# Fitting a nanobody to a mixed polar and greasy surface on TeaD

The target, the bacterial TRAP-T-associated universal stress protein TeaD, poses a problem of mixed chemistry. Acidic and basic side chains lie among hydrophobic ones, so a binder must cover greasy surface without burying charges that have no partner. All structures and binding outcomes here are computational predictions, not measurements.

Target sequence: MSVFRRILLPLDLTDKHDKALEIAASLAQLSGGEVTLLHVIELIPDLPREEQPDFYDALEKQARQHLQELARRLQEKQVPWHIVILYGQRADEVITYASENAMDLIVLSSHKVDLEKPLTGWATMSYKIGILAQCPVLLVK

Starting nanobody: EVQLVESGGGLVQAGESLRLSCAASGSIDDALLVGWYRQPPGKQREGVAAIASEDFKVYAESVKGRFAISKANAKNTVYLQMNSLRPEDTAVYYCKVVDYGGSYWGQGTQVTVSS

Numbering is sequential along each chain, not by an antibody scheme. Each candidate is built on and compared with the template, the best design so far. Target residues are labelled as such, and all others belong to the nanobody.

## Leu32→Asp

Leu32, in CDR1, rests against target Asp12 and Arg90. The predicted verdict on Leu32→Asp is beneficial, and this candidate becomes the template.

Asp32 forms a salt bridge with target Arg90 and hydrogen-bonds to the backbone of target Leu13. These polar partners probably outweigh the like charge of nearby target Asp12.

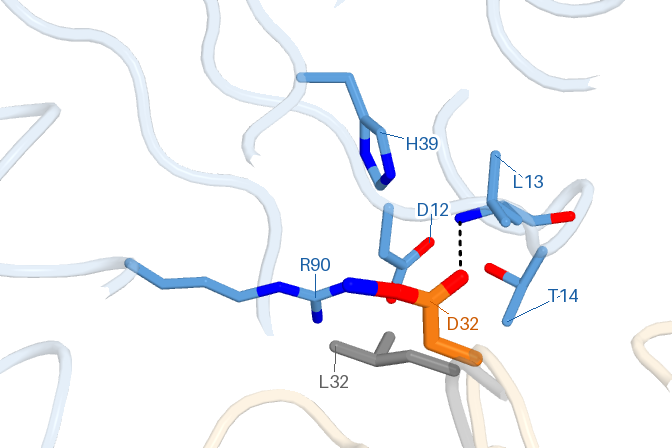
Leu32→Asp beside target Asp12, Leu13 and Arg90, with the old side chain gray, the new one orange and target residues blue. Only one of the repeated predictions is pictured each time, with dashes for its possible hydrogen bonds; the description keeps to bonds found in a majority of the models.

## Phe56→Asp and Gly101→Ser

Phe56, in CDR2, lies against target Leu13, Gln62 and Ala63, while Gly101, in CDR3, grazes target Gly121 and Trp122. Versus the template, this candidate is predicted to bind worse.

Asp56 keeps only target Gln62, adding a hydrogen bond through its own backbone, and Ser101 gains nothing. Lost hydrophobic cover is a plausible cause, though neither substitution is tested alone.

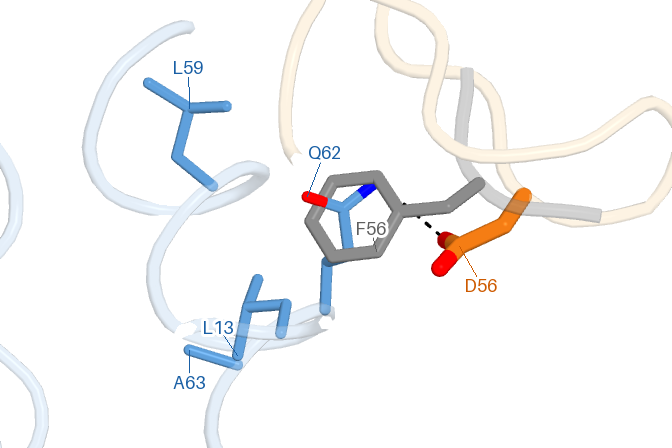
Phe56→Asp with target Leu13, Leu59, Gln62 and Ala63.

## Glu54→Asp, Asp99→Leu and Tyr100→Trp

Glu54, in CDR2, has no stable contact. In CDR3, Asp99 brushes target Arg90, and Tyr100 meets target Asp12, His111 and Trp122. The trio is a predicted gain for binding and is carried forward.

Trp100 nestles among target Pro10, Leu11, Asp12, Lys16, His17, Arg90, Leu108 and Met125, and hydrogen-bonds to the backbone of target Ser109. The backbones of Leu99 and Trp100 bond to target Arg90, while Asp54 makes only glancing contact. The broad indole seems to fill a pocket, but the credit belongs to the set.

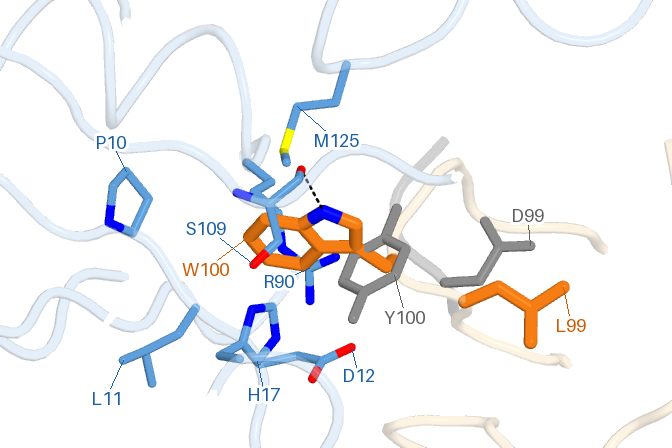
Tyr100→Trp and Asp99→Leu with target Pro10, Asp12, His17, Arg90, Ser109 and Met125.

## Val58→Leu, Leu99→Trp and Trp100→Leu

Val58, in CDR2, sits against target Phe55, Ala58 and Leu59. Leu99 bonds to target Arg90 through its backbone, and Trp100 occupies the pocket. Relative to the template, these substitutions greatly weaken the predicted association.

No reliable pose emerges, so there are no new contacts to interpret. A tryptophan at 99 may be unable to stand in for the one at 100.

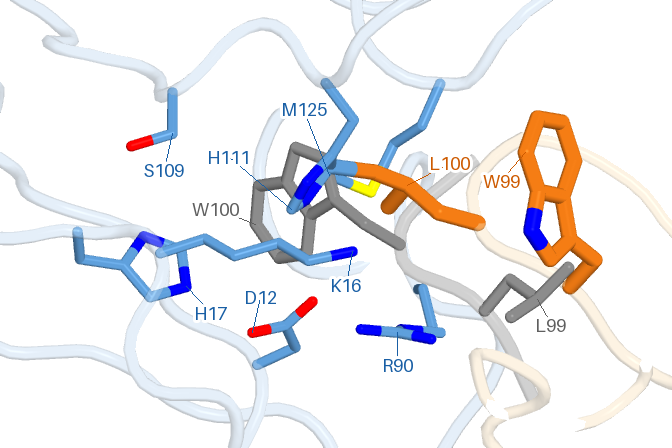
Trp100→Leu and Leu99→Trp near target Asp12, His17, Arg90 and Met125.

## Asp32→Glu, Leu99→Asp and Trp100→Tyr

Asp32 engages target Leu13 and Arg90, Leu99 also bonds to that arginine, and Trp100 lines the pocket. With all three replaced, predicted binding goes down sharply.

Glu32 keeps the salt bridge but loses the bond to target Leu13, and Asp99 only skims target Arg90. Tyr100 still bonds to target Ser109 but misses target Pro10, Leu11 and Leu108, suggesting an underfilled pocket.

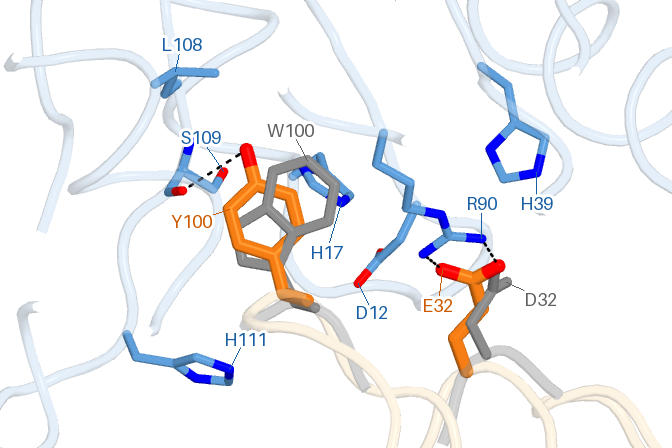
Trp100→Tyr and Asp32→Glu with target Asp12, His17, Arg90, Leu108 and Ser109.

## Ala50→Tyr and Val58→Asn

In CDR2, Ala50 lightly touches target Phe55, and Val58 covers target Phe55, Ala58 and Leu59. The computed verdict on this pair is strongly detrimental.

The candidate has no dependable pose. Tyrosine could crowd the target helix, and asparagine could suit its greasy face poorly, but both are conjectures.

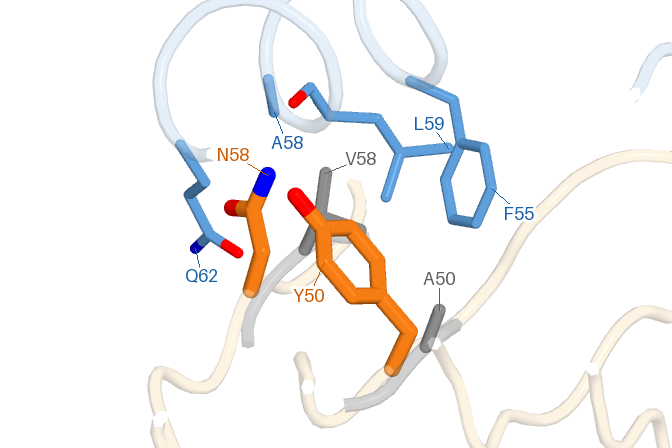
Val58→Asn and Ala50→Tyr near target Phe55, Ala58, Leu59 and Gln62.

## Ser103→Phe

Ser103, in CDR3, hydrogen-bonds to target Glu42. Versus the template, Ser103→Phe is expected to bind worse.

The ring leans on target Glu42 but cannot replace that bond. A small hydroxyl probably suits this acidic neighbor better than a bulky side chain does.

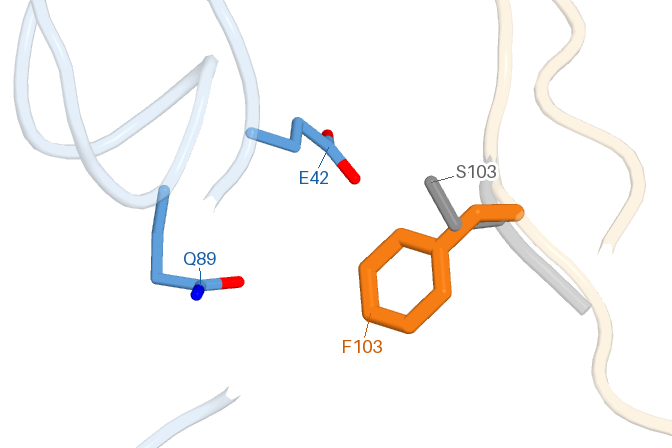
Ser103→Phe with target Glu42 and Gln89.

## Asp32→Asn and Phe56→Ile

Asp32 pairs with target Arg90 and bonds to target Leu13, while Phe56 now contacts target Ala58 and Gln62. The pair is a predicted loss for binding.

Neutral Asn32 retains the hydrogen bond but gives up the salt bridge, and Ile56 reaches only target Gln62. Trp100 also loses its packing against target Arg90. Either substitution could be responsible.

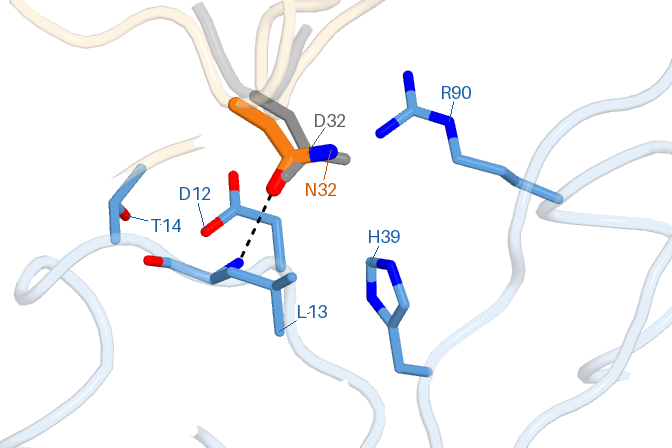
Asp32→Asn with target Asp12, Leu13 and Arg90.

## Asp32→Leu and Trp100→Tyr

Asp32 holds target Leu13 and Arg90, and Trp100 spans the pocket. Relative to the template, restoring both starting residues severely weakens the modelled association.

No trustworthy pose is found. Removing a polar anchor and the indole together may leave too little to position the loops.

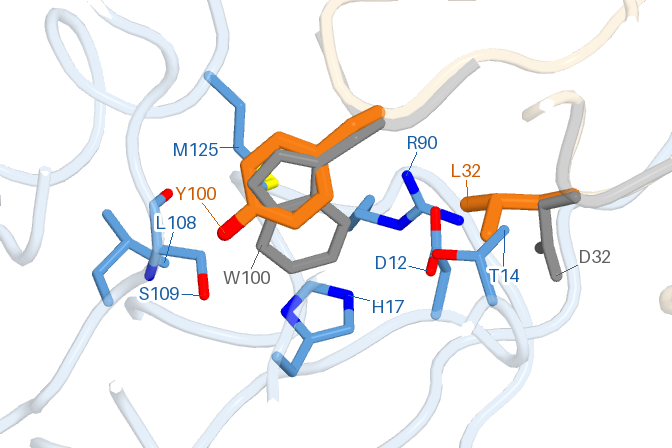
Trp100→Tyr and Asp32→Leu, laid onto the template's pose, near target Asp12, His17, Arg90 and Leu108.

## Asp32→Glu and Trp100→Tyr

This candidate changes Asp32, the partner of target Leu13 and Arg90, and pocket-filling Trp100, but leaves Leu99 in place. Predicted binding falls steeply.

Glu32 bonds to target His39 instead of the target Leu13 backbone, and Tyr100 again misses target Pro10, Leu11 and Leu108. The earlier large loss with this pair therefore does not require Asp99, although the longer acid and the smaller ring still share the blame.

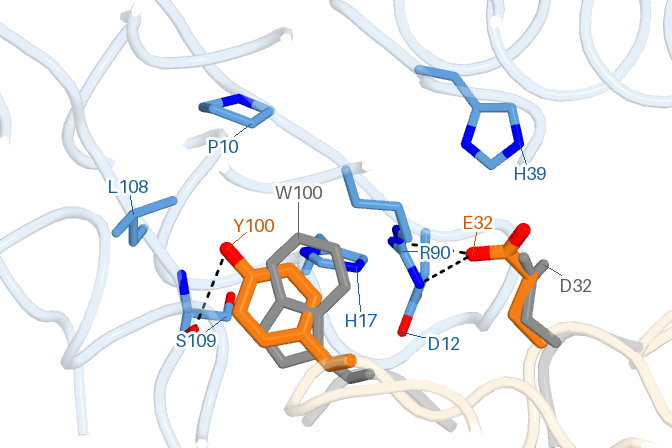
Trp100→Tyr and Asp32→Glu with target Pro10, Asp12, His39, Arg90 and Leu108.

## Asp32→Gly, Ser53→Pro and Leu99→Gly

Asp32 and CDR2's Ser53 both hydrogen-bond to the backbone of target Leu13, while Asp32 and Leu99 engage target Arg90. The predicted verdict is heavily detrimental.

Gly32 has no lasting contact, and Pro53 and Gly99 only graze the target. The pose shifts, and Trp100 loses its packing with target Pro10, Arg90 and Leu108. The lost bonds may be what keeps the indole seated.

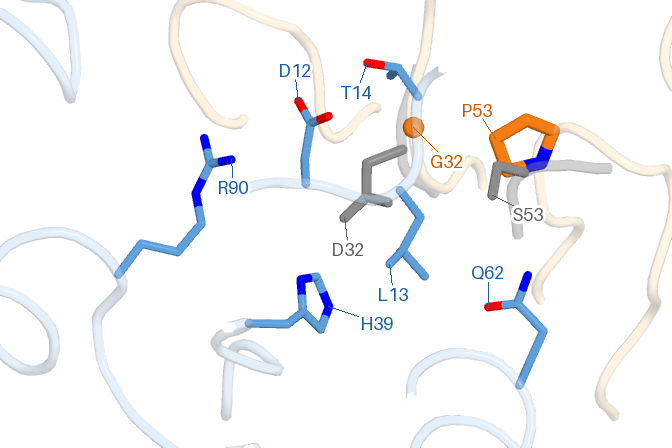
Asp32→Gly and Ser53→Pro with target Asp12, Leu13, Thr14 and Arg90.

## Ala31→Leu and Ser103→His

Ala31, in CDR1, brushes target Thr14, and Ser103 bonds to target Glu42. Versus the template, this candidate is predicted to bind far worse.

Leu31 remains peripheral, and His103 both touches and hydrogen-bonds to target Glu42. The contacts do not explain the loss, though added bulk is a possibility.

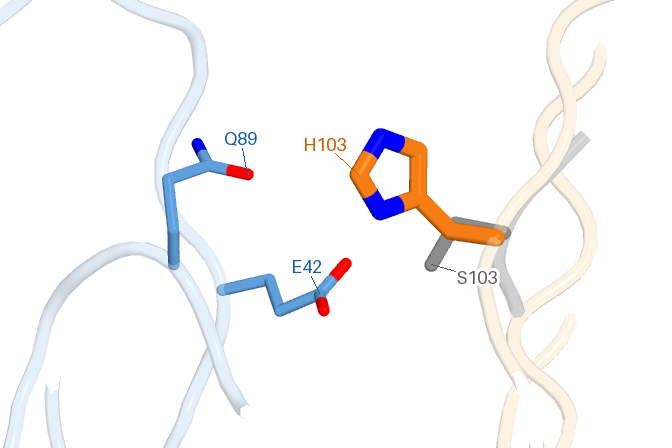
Ser103→His with target Glu42 and Gln89.

## Val98→Thr and Gly101→Ala

In CDR3, Val98 has faint contact with target Glu42 and Arg90, and Gly101 with target Thr124 and Met125. The pair is a computed gain for binding and enters the template.

Thr98, similar to valine in shape, adds a hydrogen bond to target Glu42. Ala101 rests on target Thr124 and makes a backbone-to-backbone bond with target Met125. Together these apparently outweigh the loss of both Asp32's salt bridge and Trp100's packing with target Arg90.

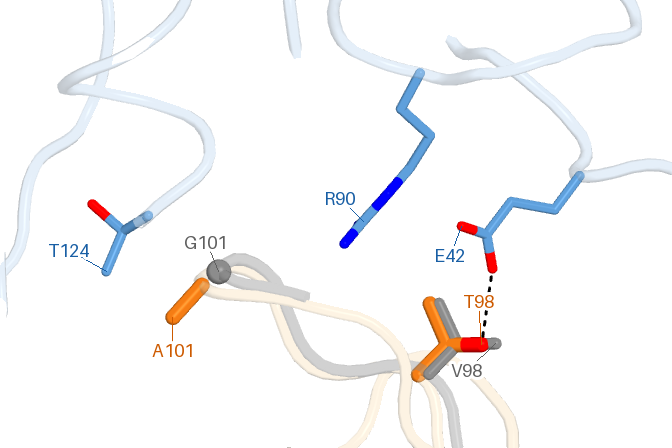
Gly101→Ala and Val98→Thr with target Glu42, Arg90 and Thr124.

## Lys96→Asn, Leu99→Glu and Ser103→Arg

In CDR3, Lys96 forms a salt bridge with target Glu42, Ser103 bonds to the same acid, and Leu99 bonds to target Arg90. Relative to the template, the trio greatly weakens the predicted association.

Arg103 takes over the salt bridge and Glu99 keeps the backbone bond, but Asn96 disengages and Thr98 loses its bond to target Glu42. That acid seems to prefer the earlier arrangement of donors, even though Asp32 now regains its salt bridge.

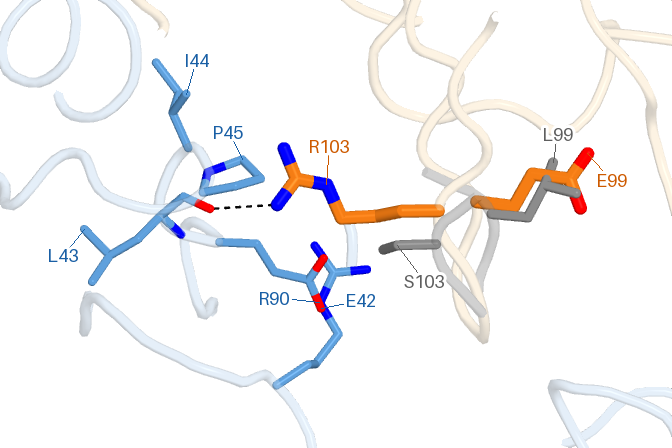
Ser103→Arg and Leu99→Glu with target Glu42, Leu43 and Arg90.

## Asp32→Tyr and Val58→Tyr

Asp32 lies against target Asp12 and bonds to target Leu13, while Val58 meets target Phe55, Ala58 and Leu59. With two tyrosines here, modelled binding goes far down.

The nanobody finds no convincing placement. One or both rings may be too large for sites that hold compact residues.

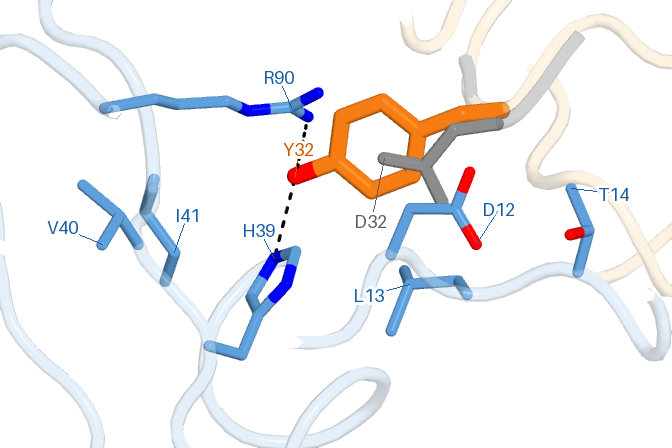
Asp32→Tyr near target Asp12, Leu13, His39 and Arg90.

## Val58→Ile, Leu99→Arg and Ala101→Leu

Val58 covers the target helix, Leu99 bonds to target Arg90, and Ala101 engages target Thr124 and Met125. The computed verdict is detrimental.

Ile58 preserves valine's contacts. Arg99 loses its backbone bond, and Leu101 reaches target His111 but loses the bond to target Met125. Asp32 and Thr98 also lose their hydrogen bonds, so a displaced CDR3 is a plausible cause.

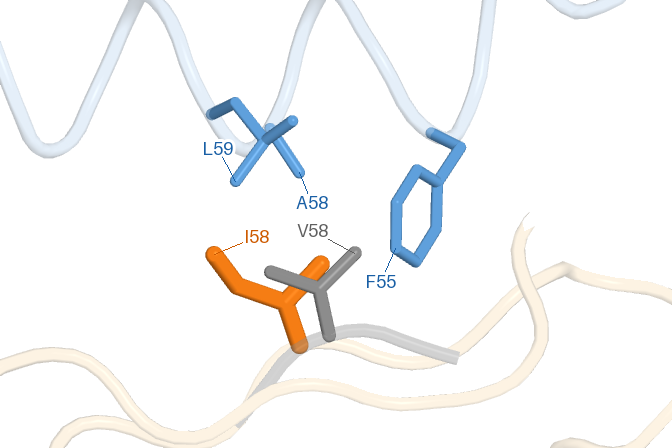
Val58→Ile with target Phe55, Ala58 and Leu59.

## What TeaD asks of a binder

The best design overall carries Leu32→Asp, Glu54→Asp, Val98→Thr, Asp99→Leu, Tyr100→Trp and Gly101→Ala. It has a confidently modelled interface and is predicted to bind far better than the starting nanobody.

Best sequence: EVQLVESGGGLVQAGESLRLSCAASGSIDDADLVGWYRQPPGKQREGVAAIASDDFKVYAESVKGRFAISKANAKNTVYLQMNSLRPEDTAVYYCKVTLWAGSYWGQGTQVTVSS

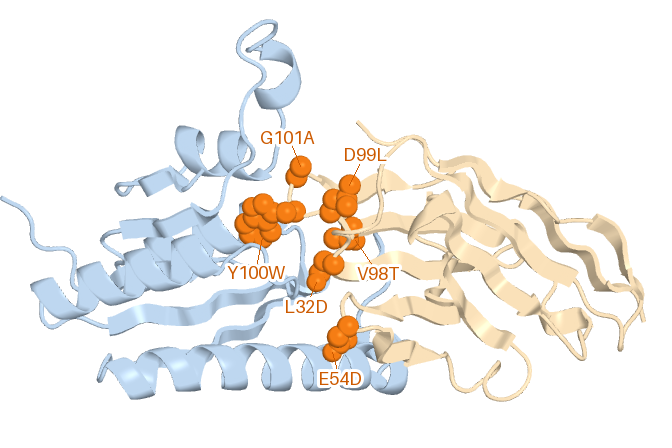
The final complex, with the target pale blue, the nanobody pale orange and side chains that differ from the start as orange spheres.

The predictions favor an interface centered on Trp100, filling the pocket around target Pro10, Leu11 and Leu108. Beside it, Leu99 and a small Ala101 offer backbone bonds to target Arg90 and Met125. Target Glu42 is best served by Lys96 and the small hydroxyls of Thr98 and Ser103. Position 32 suits a short acid that, with Ser53, bonds to the backbone of target Leu13; its salt bridge appears dispensable. Against the target helix, the preference is for compact, hydrophobic Val58 and aromatic Phe56, with Asp54 bonding to target Gln62.

The predictions discourage smaller residues at 100, bulk at 103, large or polar residues at 58, and changes that break the backbone hydrogen bonds. Only Leu32→Asp and Ser103→Phe are tested alone, so the other preferences are inferences from combined substitutions.